# Designing a nanobody against a MIP18 family-like protein

Our target is a MIP18 family-like domain-containing protein from Spirochaetia.

Here is the target sequence: MSSLENSIDAKLRTILDPEVGLNIVDLGLVNRVSVKEGDIYIEMTLTSPGCPVGPLILEEVESTLKAEWPEYEVILSLVFDPPWSPERISQEGRKALQL

And here is the starting nanobody, numbered sequentially rather than by an antibody scheme: QVQLQESGGGLVQAGGSLRLSCAASGRTSSIDYIGWFRKAPGKEREFVAAINWSDGSTYYADSVKGRFAFSRDNAKNTVYLQMNSLKPEDTAVYYCVAFALEPISTETELFRSYWGQGTQVTVSS

Structure prediction before any mutation:
């Protein structure tokens, strides 16, 4: 795992889902982080396809990564196959949410 | 593909009102949300208000709830932000933003955001 991919993961952990109050990595919204030829690829999901705050979260991801790594293009995609489920919440996320 | 034009900014005294407008043109059928962000000197850009284009649901930051009201004119592809009871803390450049989720496959959408150039709102004490 590259140092850059680790740094991106750490930065993503600073971004909260405002309805849940948990960061998007521990909530299980980040499917994949990869870096290729000067681009950062983030594949994400949301807790539901109709999430009303979804676009706000996606904009925060894009702007946060672009501010930290301005020399990279940020390619952000949204997928719902497979759909999100509560099993995707990390152990730390479960403790934070008292699950 | 989506162009946004803001208007309605200006100088106003605390307690006063302004109405911002944002007219959308281009491929407006792809818009999922349209709304407002603001950026004040020395502060991070913050969300102000948004409307879900399909069902008309509105969302507000806690700092503006009860003072700001979002509305739209579907015939003109225009949204409005009525700003009442303005405070010096509301001073910022206000940006209209449109968010689109563009299908690239059956289960995958590419996120796109489109931003206006911003309009200055200055609230004097």
């Amino acid at each position: 795992m590259s140092s850059l991919e680790n740094s991106i993961d750490a930065k993503l952990r600073t971004i909260l889902d405002p309805e849940v109050g948990l960061n998007i990595v521990d909530l299980g919204l980040v499917n994949r982080v990869s870096v290729k030829e000067g681009d950062i690829y983030i594949e994400m999901t949301l807790t539901s396809p109709g999430c009303p705050v979804g676009p706000l979260i996606l904009e925060e991801v894009e702007s946060t990564l672009k501010a930290e790594w301005p020399e990279y293009e940020v390619i952000l995609s949204l997928v719902f196959d497979p759909p999100w489920s509560p099993e995707r919440i990390s152990q730390e996320g479960r403790k934070a949410l008292q699950l | 593909q989506v162009q946004l034009q803001e208007s309605g900014g200006g100088l106003v005294q605390a307690g006063g009102s302004l109405r911002l407008s944002c007219a959308a043109s281009g491929r407006t059928s792809s818009i999922d949300y349209i709304g407002w962000f603001r950026k004040a000197p020395g502060k991070e850009r913050e969300f102000v208000a948004a409307i879900n284009w399909s069902d008309g649901s509105t969302y507000y930051a806690d700092s503006v709830k009860g003072r700001f009201a979002f509305s739209r004119d579907n015939a003109k592809n225009t949204v409005y932000l009525q700003m009442n009871s303005l405070k010096p803390e509301d001073t910022a450049v206000y940006y209209c933003v449109a968010f689109a989720l563009e299908p690239i496959s059956t289960e995958t959408e590419l996120f796109r955001s489109y931003w206006g150039q911003g309009t200055q709102v200055t609230v004097s004490s």

Every structure and effect you will hear about is a model's prediction, plausible but untested by experiment.

## Glu107Gly

We begin in the binder's CDR3, replacing Glu107 with glycine. The glutamate rests against the target's Asp81 and makes a backbone hydrogen bond with its Phe80.

All told, the Glu107Gly variant is predicted to bind more strongly. The glycine only grazes target residues Leu78, Val79 and Phe80, so the benefit may come from removing a negative charge beside Asp81. This becomes our baseline, the best design so far, on which we build.

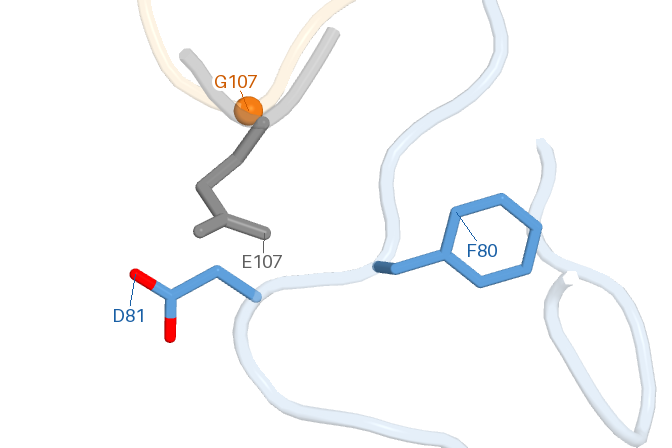
Glu107Gly near the target's Phe80 and Asp81, with the old side chain gray, the new one orange and target residues blue. Here and below, any dashes link polar atoms that lie close in one sampled model; the discussion ignores those that don't recur across predictions.

## Phe111Asp

Further along CDR3, Phe111 lies against the target's Leu58, Glu59 and Leu76, and its backbone hydrogen-bonds to Leu76. We make it an aspartate.

After Phe111Asp, the predicted affinity is far lower. The model cannot settle on a reliable bound arrangement. Presumably a carboxylate is unwelcome between two leucines and next to a glutamate. We keep the phenylalanine.

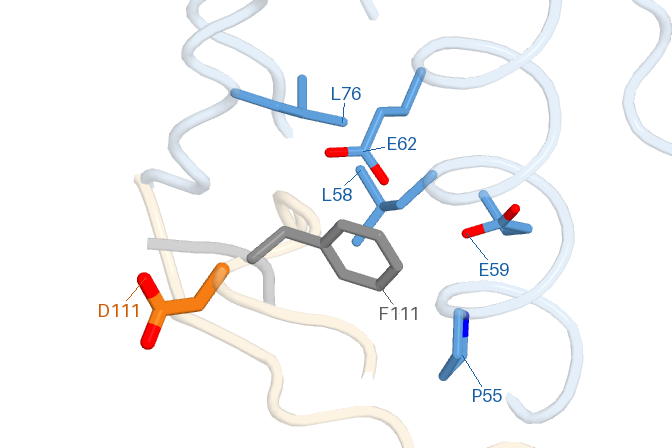
Phe111Asp, laid onto the baseline's pose, with the target's Leu58, Glu59 and Leu76.

## Glu109Tyr

Glu109, also in CDR3, pairs its backbone with Leu78 on a target strand. We try tyrosine.

What Glu109Tyr does, basically, is boost predicted binding. The backbone bond stays, and the new ring meets the target's Phe80, likely a better partner for an aromatic than for a charge. Elsewhere, binder Gly107 bonds to Phe80's backbone and binder Phe37 reaches target Leu56, while binder Tyr33 leaves target Pro52. Tyr109 joins the baseline.

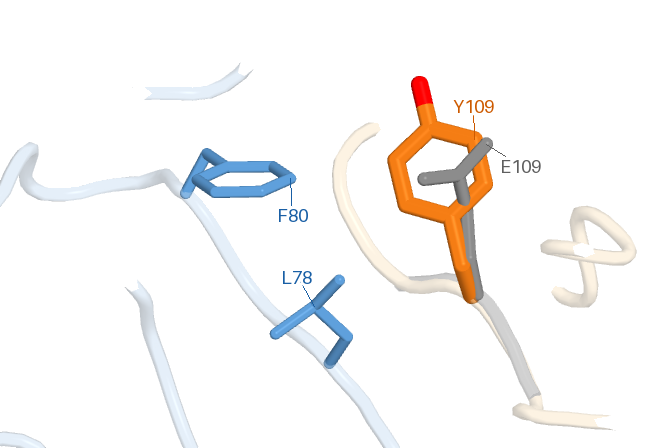
Glu109Tyr beside the target's Leu78 and Phe80.

## Asp32His

Over in CDR1, we put histidine in place of Asp32, which has no lasting contact with the target.

All told, this variant is expected to bind about as well as the baseline. The histidine finds no steady partner either, which probably explains the result, although neighboring Tyr33 gains a hydrogen bond to the backbone of target Cys51. Asp32 stays.

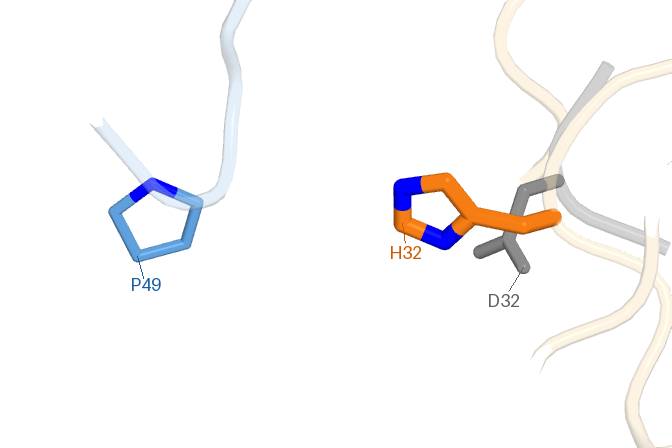
Asp32His and the target's Pro49.

## Tyr109Trp

Back to the binder's Tyr109, with its ring on target Phe80 and its backbone bonded to Leu78. We enlarge it to tryptophan.

After Tyr109Trp, the modelled affinity is essentially the same. Tryptophan keeps both interactions and also leans on Leu78, while binder Gly107 loses its bond to Phe80. Either ring seems to serve, and we stay with tyrosine.

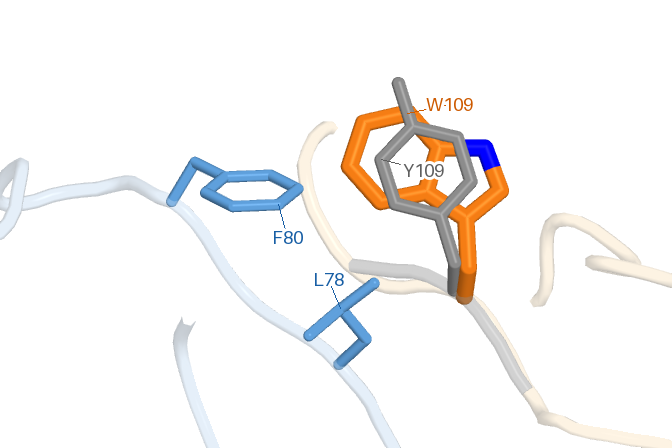
Tyr109Trp with the target's Leu78 and Phe80.

## Phe99Tyr + Phe111Ile

Now we make two CDR3 replacements together. Phe99, touching the target's Pro55 and Glu59, becomes tyrosine. Phe111, against its Leu58, Glu59 and Leu76, becomes isoleucine.

What this pair does is reduce predicted binding. Tyr99 keeps Pro55, and Ile111 keeps both leucines and the backbone bond while adding Leu78, but neither touches Glu59. Binder Phe37 loses target Leu56, and binder Ser113 loses its hydrogen bond to target Glu62, although Tyr33 gains contacts around the target's Pro49 to Pro52. A looser fit along the target helix may be the cost, but we cannot assign it to either replacement. Neither is kept.

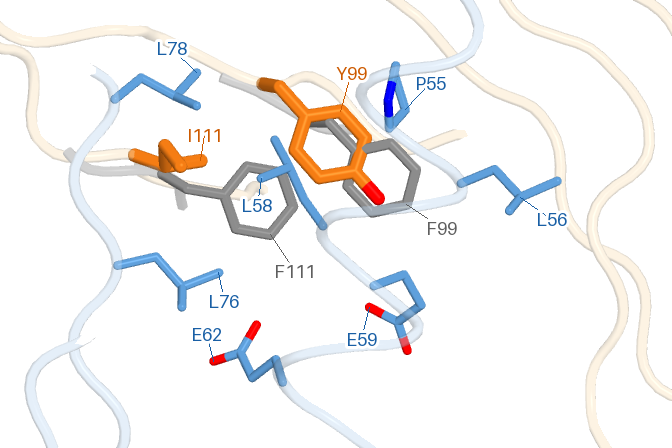
Phe99Tyr + Phe111Ile, with target residues including Pro55, Leu58, Glu59 and Leu76.

## Tyr33Thr

In CDR1, Tyr33 currently rests on the target's Pro55. We shrink it to threonine.

All told, the Tyr33Thr variant is predicted to bind far more strongly. Threonine touches both Pro52 and Pro55 of the target. And look at the binder's CDR2: Asn52 now hydrogen-bonds to the backbone of target Gly50, and Tyr59 settles onto target Val53 and Leu56. The smaller side chain seems to let its neighbors move in. We carry Thr33 forward.

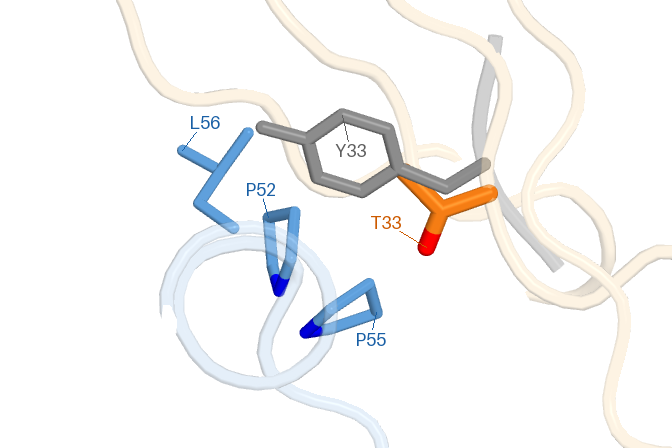
Tyr33Thr beside the target's Pro52, Pro55 and Leu56.

## Thr33Leu

We stay with Thr33, which sits against those two target prolines, and try leucine.

After Thr33Leu, the computed affinity is lower. Leucine touches only Pro55, and the bond from binder Asn52 to target Gly50 disappears. Like tyrosine, it is probably too bulky here, however well a nonpolar group might suit proline. Threonine remains.

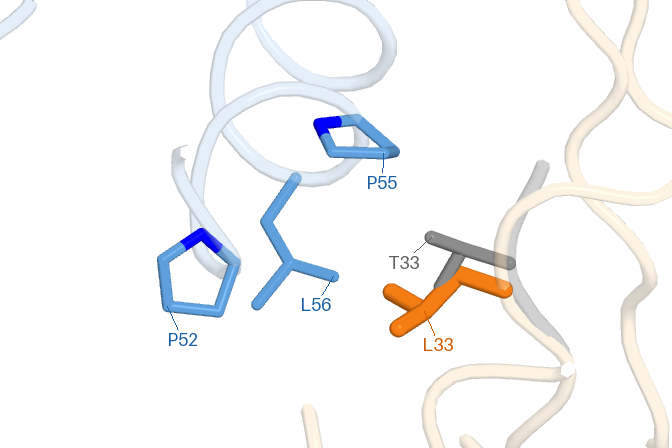
Thr33Leu with the target's Pro52, Pro55 and Leu56.

## Phe111Leu

In this baseline, binder Phe111 touches the target's Pro55, Leu58, Glu59 and Leu76, and still has its backbone bond to Leu76. We substitute leucine.

What Phe111Leu does is sharply reduce predicted binding. Only the Leu58 contact survives, the backbone bond goes, and binder Tyr59 comes off target Leu56. Being hydrophobic is apparently not enough, and the ring's reach and shape seem to matter. The baseline stands.

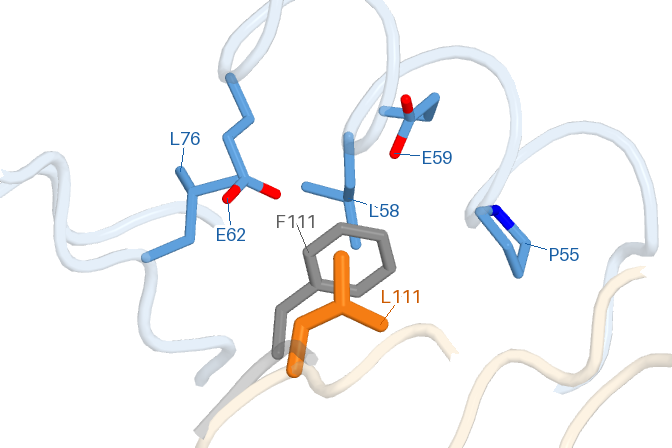
Phe111Leu among the target's Pro55, Leu58, Glu59 and Leu76.

## Asn52Trp + Phe111Met

Here the binder's Asn52, bonded to the backbone of target Gly50, becomes tryptophan. Phe111, spanning the target's helix and strand, becomes methionine.

All told, this variant is expected to bind far more weakly. Trp52 lies on target Gly50 and Pro52 without the hydrogen bond, and Met111 holds only Leu58. Binder Phe37, Tyr59 and Phe99 all lose target Leu56. Methionine's contacts resemble leucine's, which is suggestive, but either replacement could contribute. We drop both.

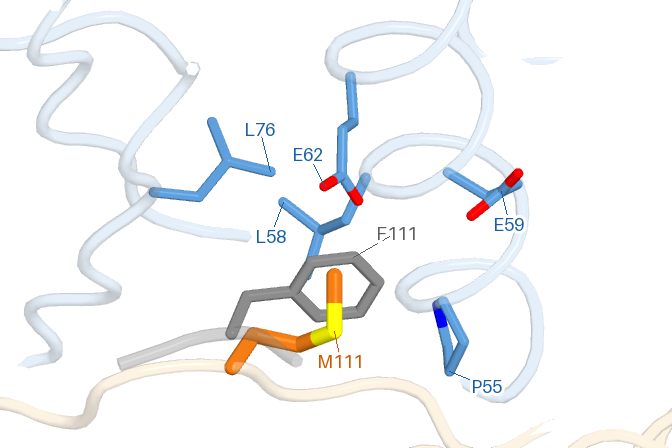
Phe111Met with the target's Pro55, Leu58, Glu59 and Leu76.

## Tyr59Ser

In CDR2, the binder's Tyr59 covers the target's Val53 and Leu56. We change it to serine.

After Tyr59Ser, the predicted affinity is lower. Serine makes no steady contact, presumably because it is too short and polar to cover those nonpolar side chains. We retain the tyrosine.

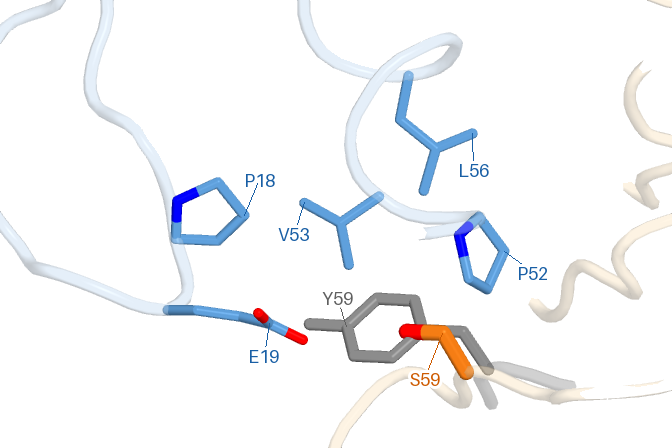
Tyr59Ser near the target's Pro52, Val53 and Leu56.

## Phe111Trp

We return to binder Phe111, nestled among target Pro55, Leu58, Glu59 and Leu76, and try tryptophan.

What Phe111Trp does, in the model, is weaken binding. The larger ring keeps the proline and both leucines, and the backbone bond holds, but Glu59 is lost. Binder Phe37 and Phe99 also leave target Leu56, and binder Asn52 lets go of target Gly50. The extra bulk may nudge the whole nanobody out of position. Phe111 stays.

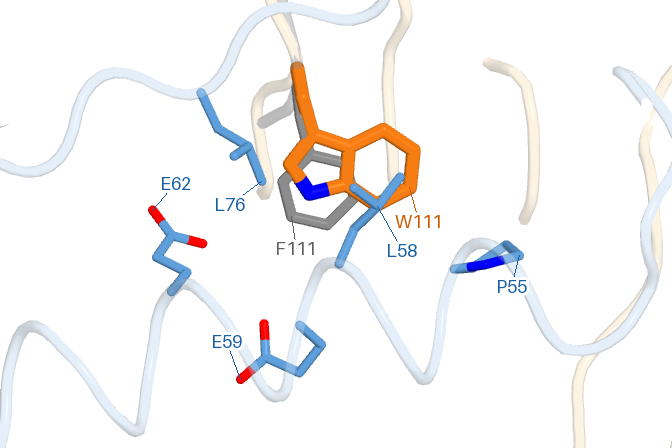
Phe111Trp against the target's Pro55, Leu58, Glu59 and Leu76.

## Asp32His + Asp55Ser

Next come two binder aspartates. Asp32 in CDR1, now just brushing target Pro55, becomes histidine. Asp55 in CDR2, just brushing target Gly50, becomes serine.

All told, this variant is predicted to bind much as the baseline does. His32 hydrogen-bonds to the backbone of target Pro49 and touches its Gly50 and Pro55, while Ser55 has no steady partner. The contacts don't explain why these additions bring no gain. We keep both aspartates.

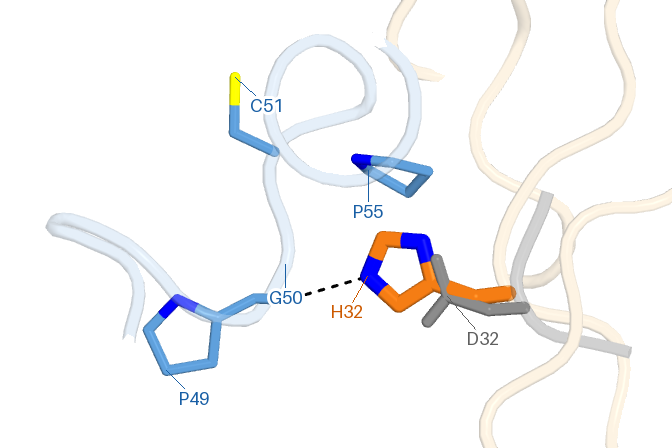
Asp32His with the target's Pro49, Gly50, Cys51 and Pro55.

## Ser57Trp + Leu101Phe

Ser57 in CDR2, which only skims the target's Gly50 and Pro52, becomes tryptophan. Alongside it, Leu101 in CDR3, touching target Leu78, becomes phenylalanine.

After these replacements, the computed affinity is higher. Trp57 lies across target Gly50, Cys51 and Pro52, and Phe101 reaches target Pro55, Leu58, Leu78 and Phe80. Binder Asn52 also nestles against Gly50, while Gly107 gives up its bond to Phe80. Both rings plausibly cover nonpolar surface that was underused, though we cannot divide the credit. Both enter the baseline.

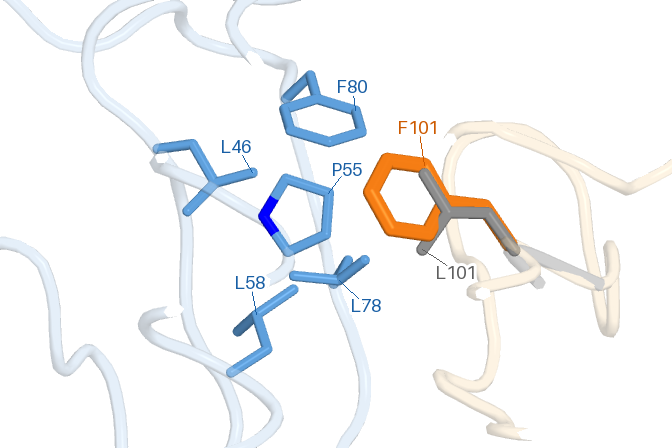
Leu101Phe among the target's Leu46, Pro55, Leu58, Leu78 and Phe80.

## Thr33Glu

The binder's Thr33 still sits against target Pro52 and Pro55. This time we try glutamate.

What Thr33Glu does is lower predicted binding. Glutamate keeps only Pro55, and binder Asn52 and Trp57 both lose target Gly50. New hydrogen bonds, from binder Tyr59 to target Pro52's backbone and from binder Ser113 to target Glu62, evidently don't compensate. Again, a longer side chain seems to hold CDR2 away, and the charge may add to the problem. We keep threonine.

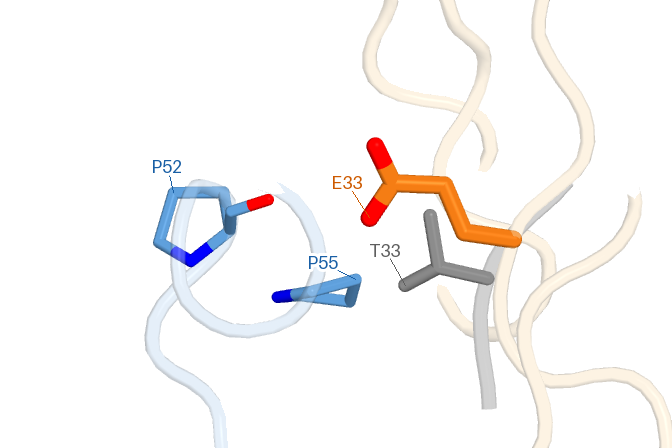
Thr33Glu beside the target's Pro52 and Pro55.

## Tyr59Phe

The binder's Tyr59 now covers target Pro52, Val53 and Leu56. Replacing it with phenylalanine removes just the hydroxyl.

All told, the Tyr59Phe variant is expected to bind about the same. Phenylalanine touches the same residues. Set beside the serine result, this suggests that the ring does the work. The baseline is unchanged.

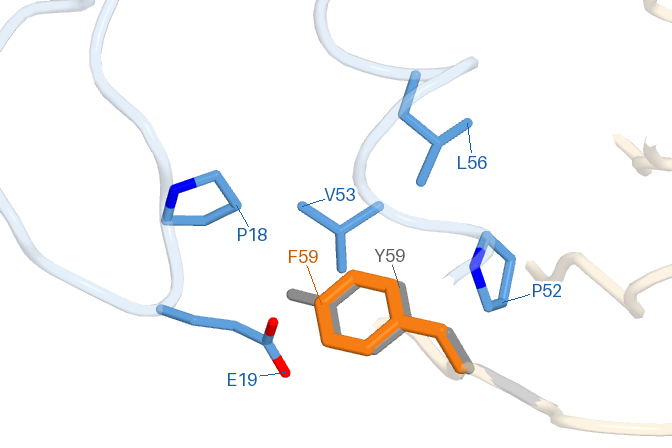
Tyr59Phe near the target's Pro52, Val53 and Leu56.

## What this target wants

Our best design carries Tyr33Thr + Ser57Trp + Leu101Phe + Glu107Gly + Glu109Tyr. It has a confidently modelled interface and is predicted to bind far more strongly than the starting nanobody.

Here is its sequence: QVQLQESGGGLVQAGGSLRLSCAASGRTSSIDTIGWFRKAPGKEREFVAAINWSDGWTYYADSVKGRFAFSRDNAKNTVYLQMNSLKPEDTAVYYCVAFAFEPISTGTYLFRSYWGQGTQVTVSS

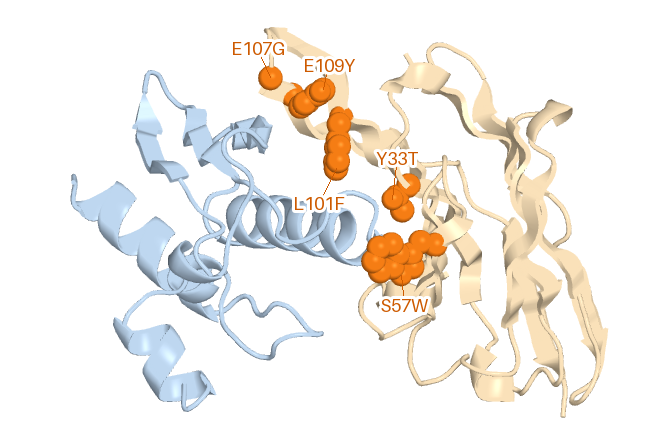
The final complex, with the target pale blue, the binder pale orange and the side chains that differ from the start as orange spheres.

So what should you take home? The predictions favor aromatic rings spread over the target's largely nonpolar surface, from Gly50 to Glu59 and along the strand from Leu76 to Phe80. At binder position 111 they favor phenylalanine, which bridges helix and strand and fares better than every alternative we tried. At 109, tyrosine or tryptophan covers target Phe80 while the backbone pairs with Leu78. At 59, tyrosine or phenylalanine covers target Pro52, Val53 and Leu56. Trp57 and Phe101 are favored as a pair, and binder Phe37, Phe47 and Phe99 gather around target Leu56.

Elsewhere, the predictions favor staying small. Threonine at binder position 33 appears to let Asn52 reach target Gly50, and glycine beats glutamate at 107, near target Asp81. They advise against long or bulky side chains at 33, losing the ring at 59 or 111, and acidic residues at 33, 107, 109 or 111.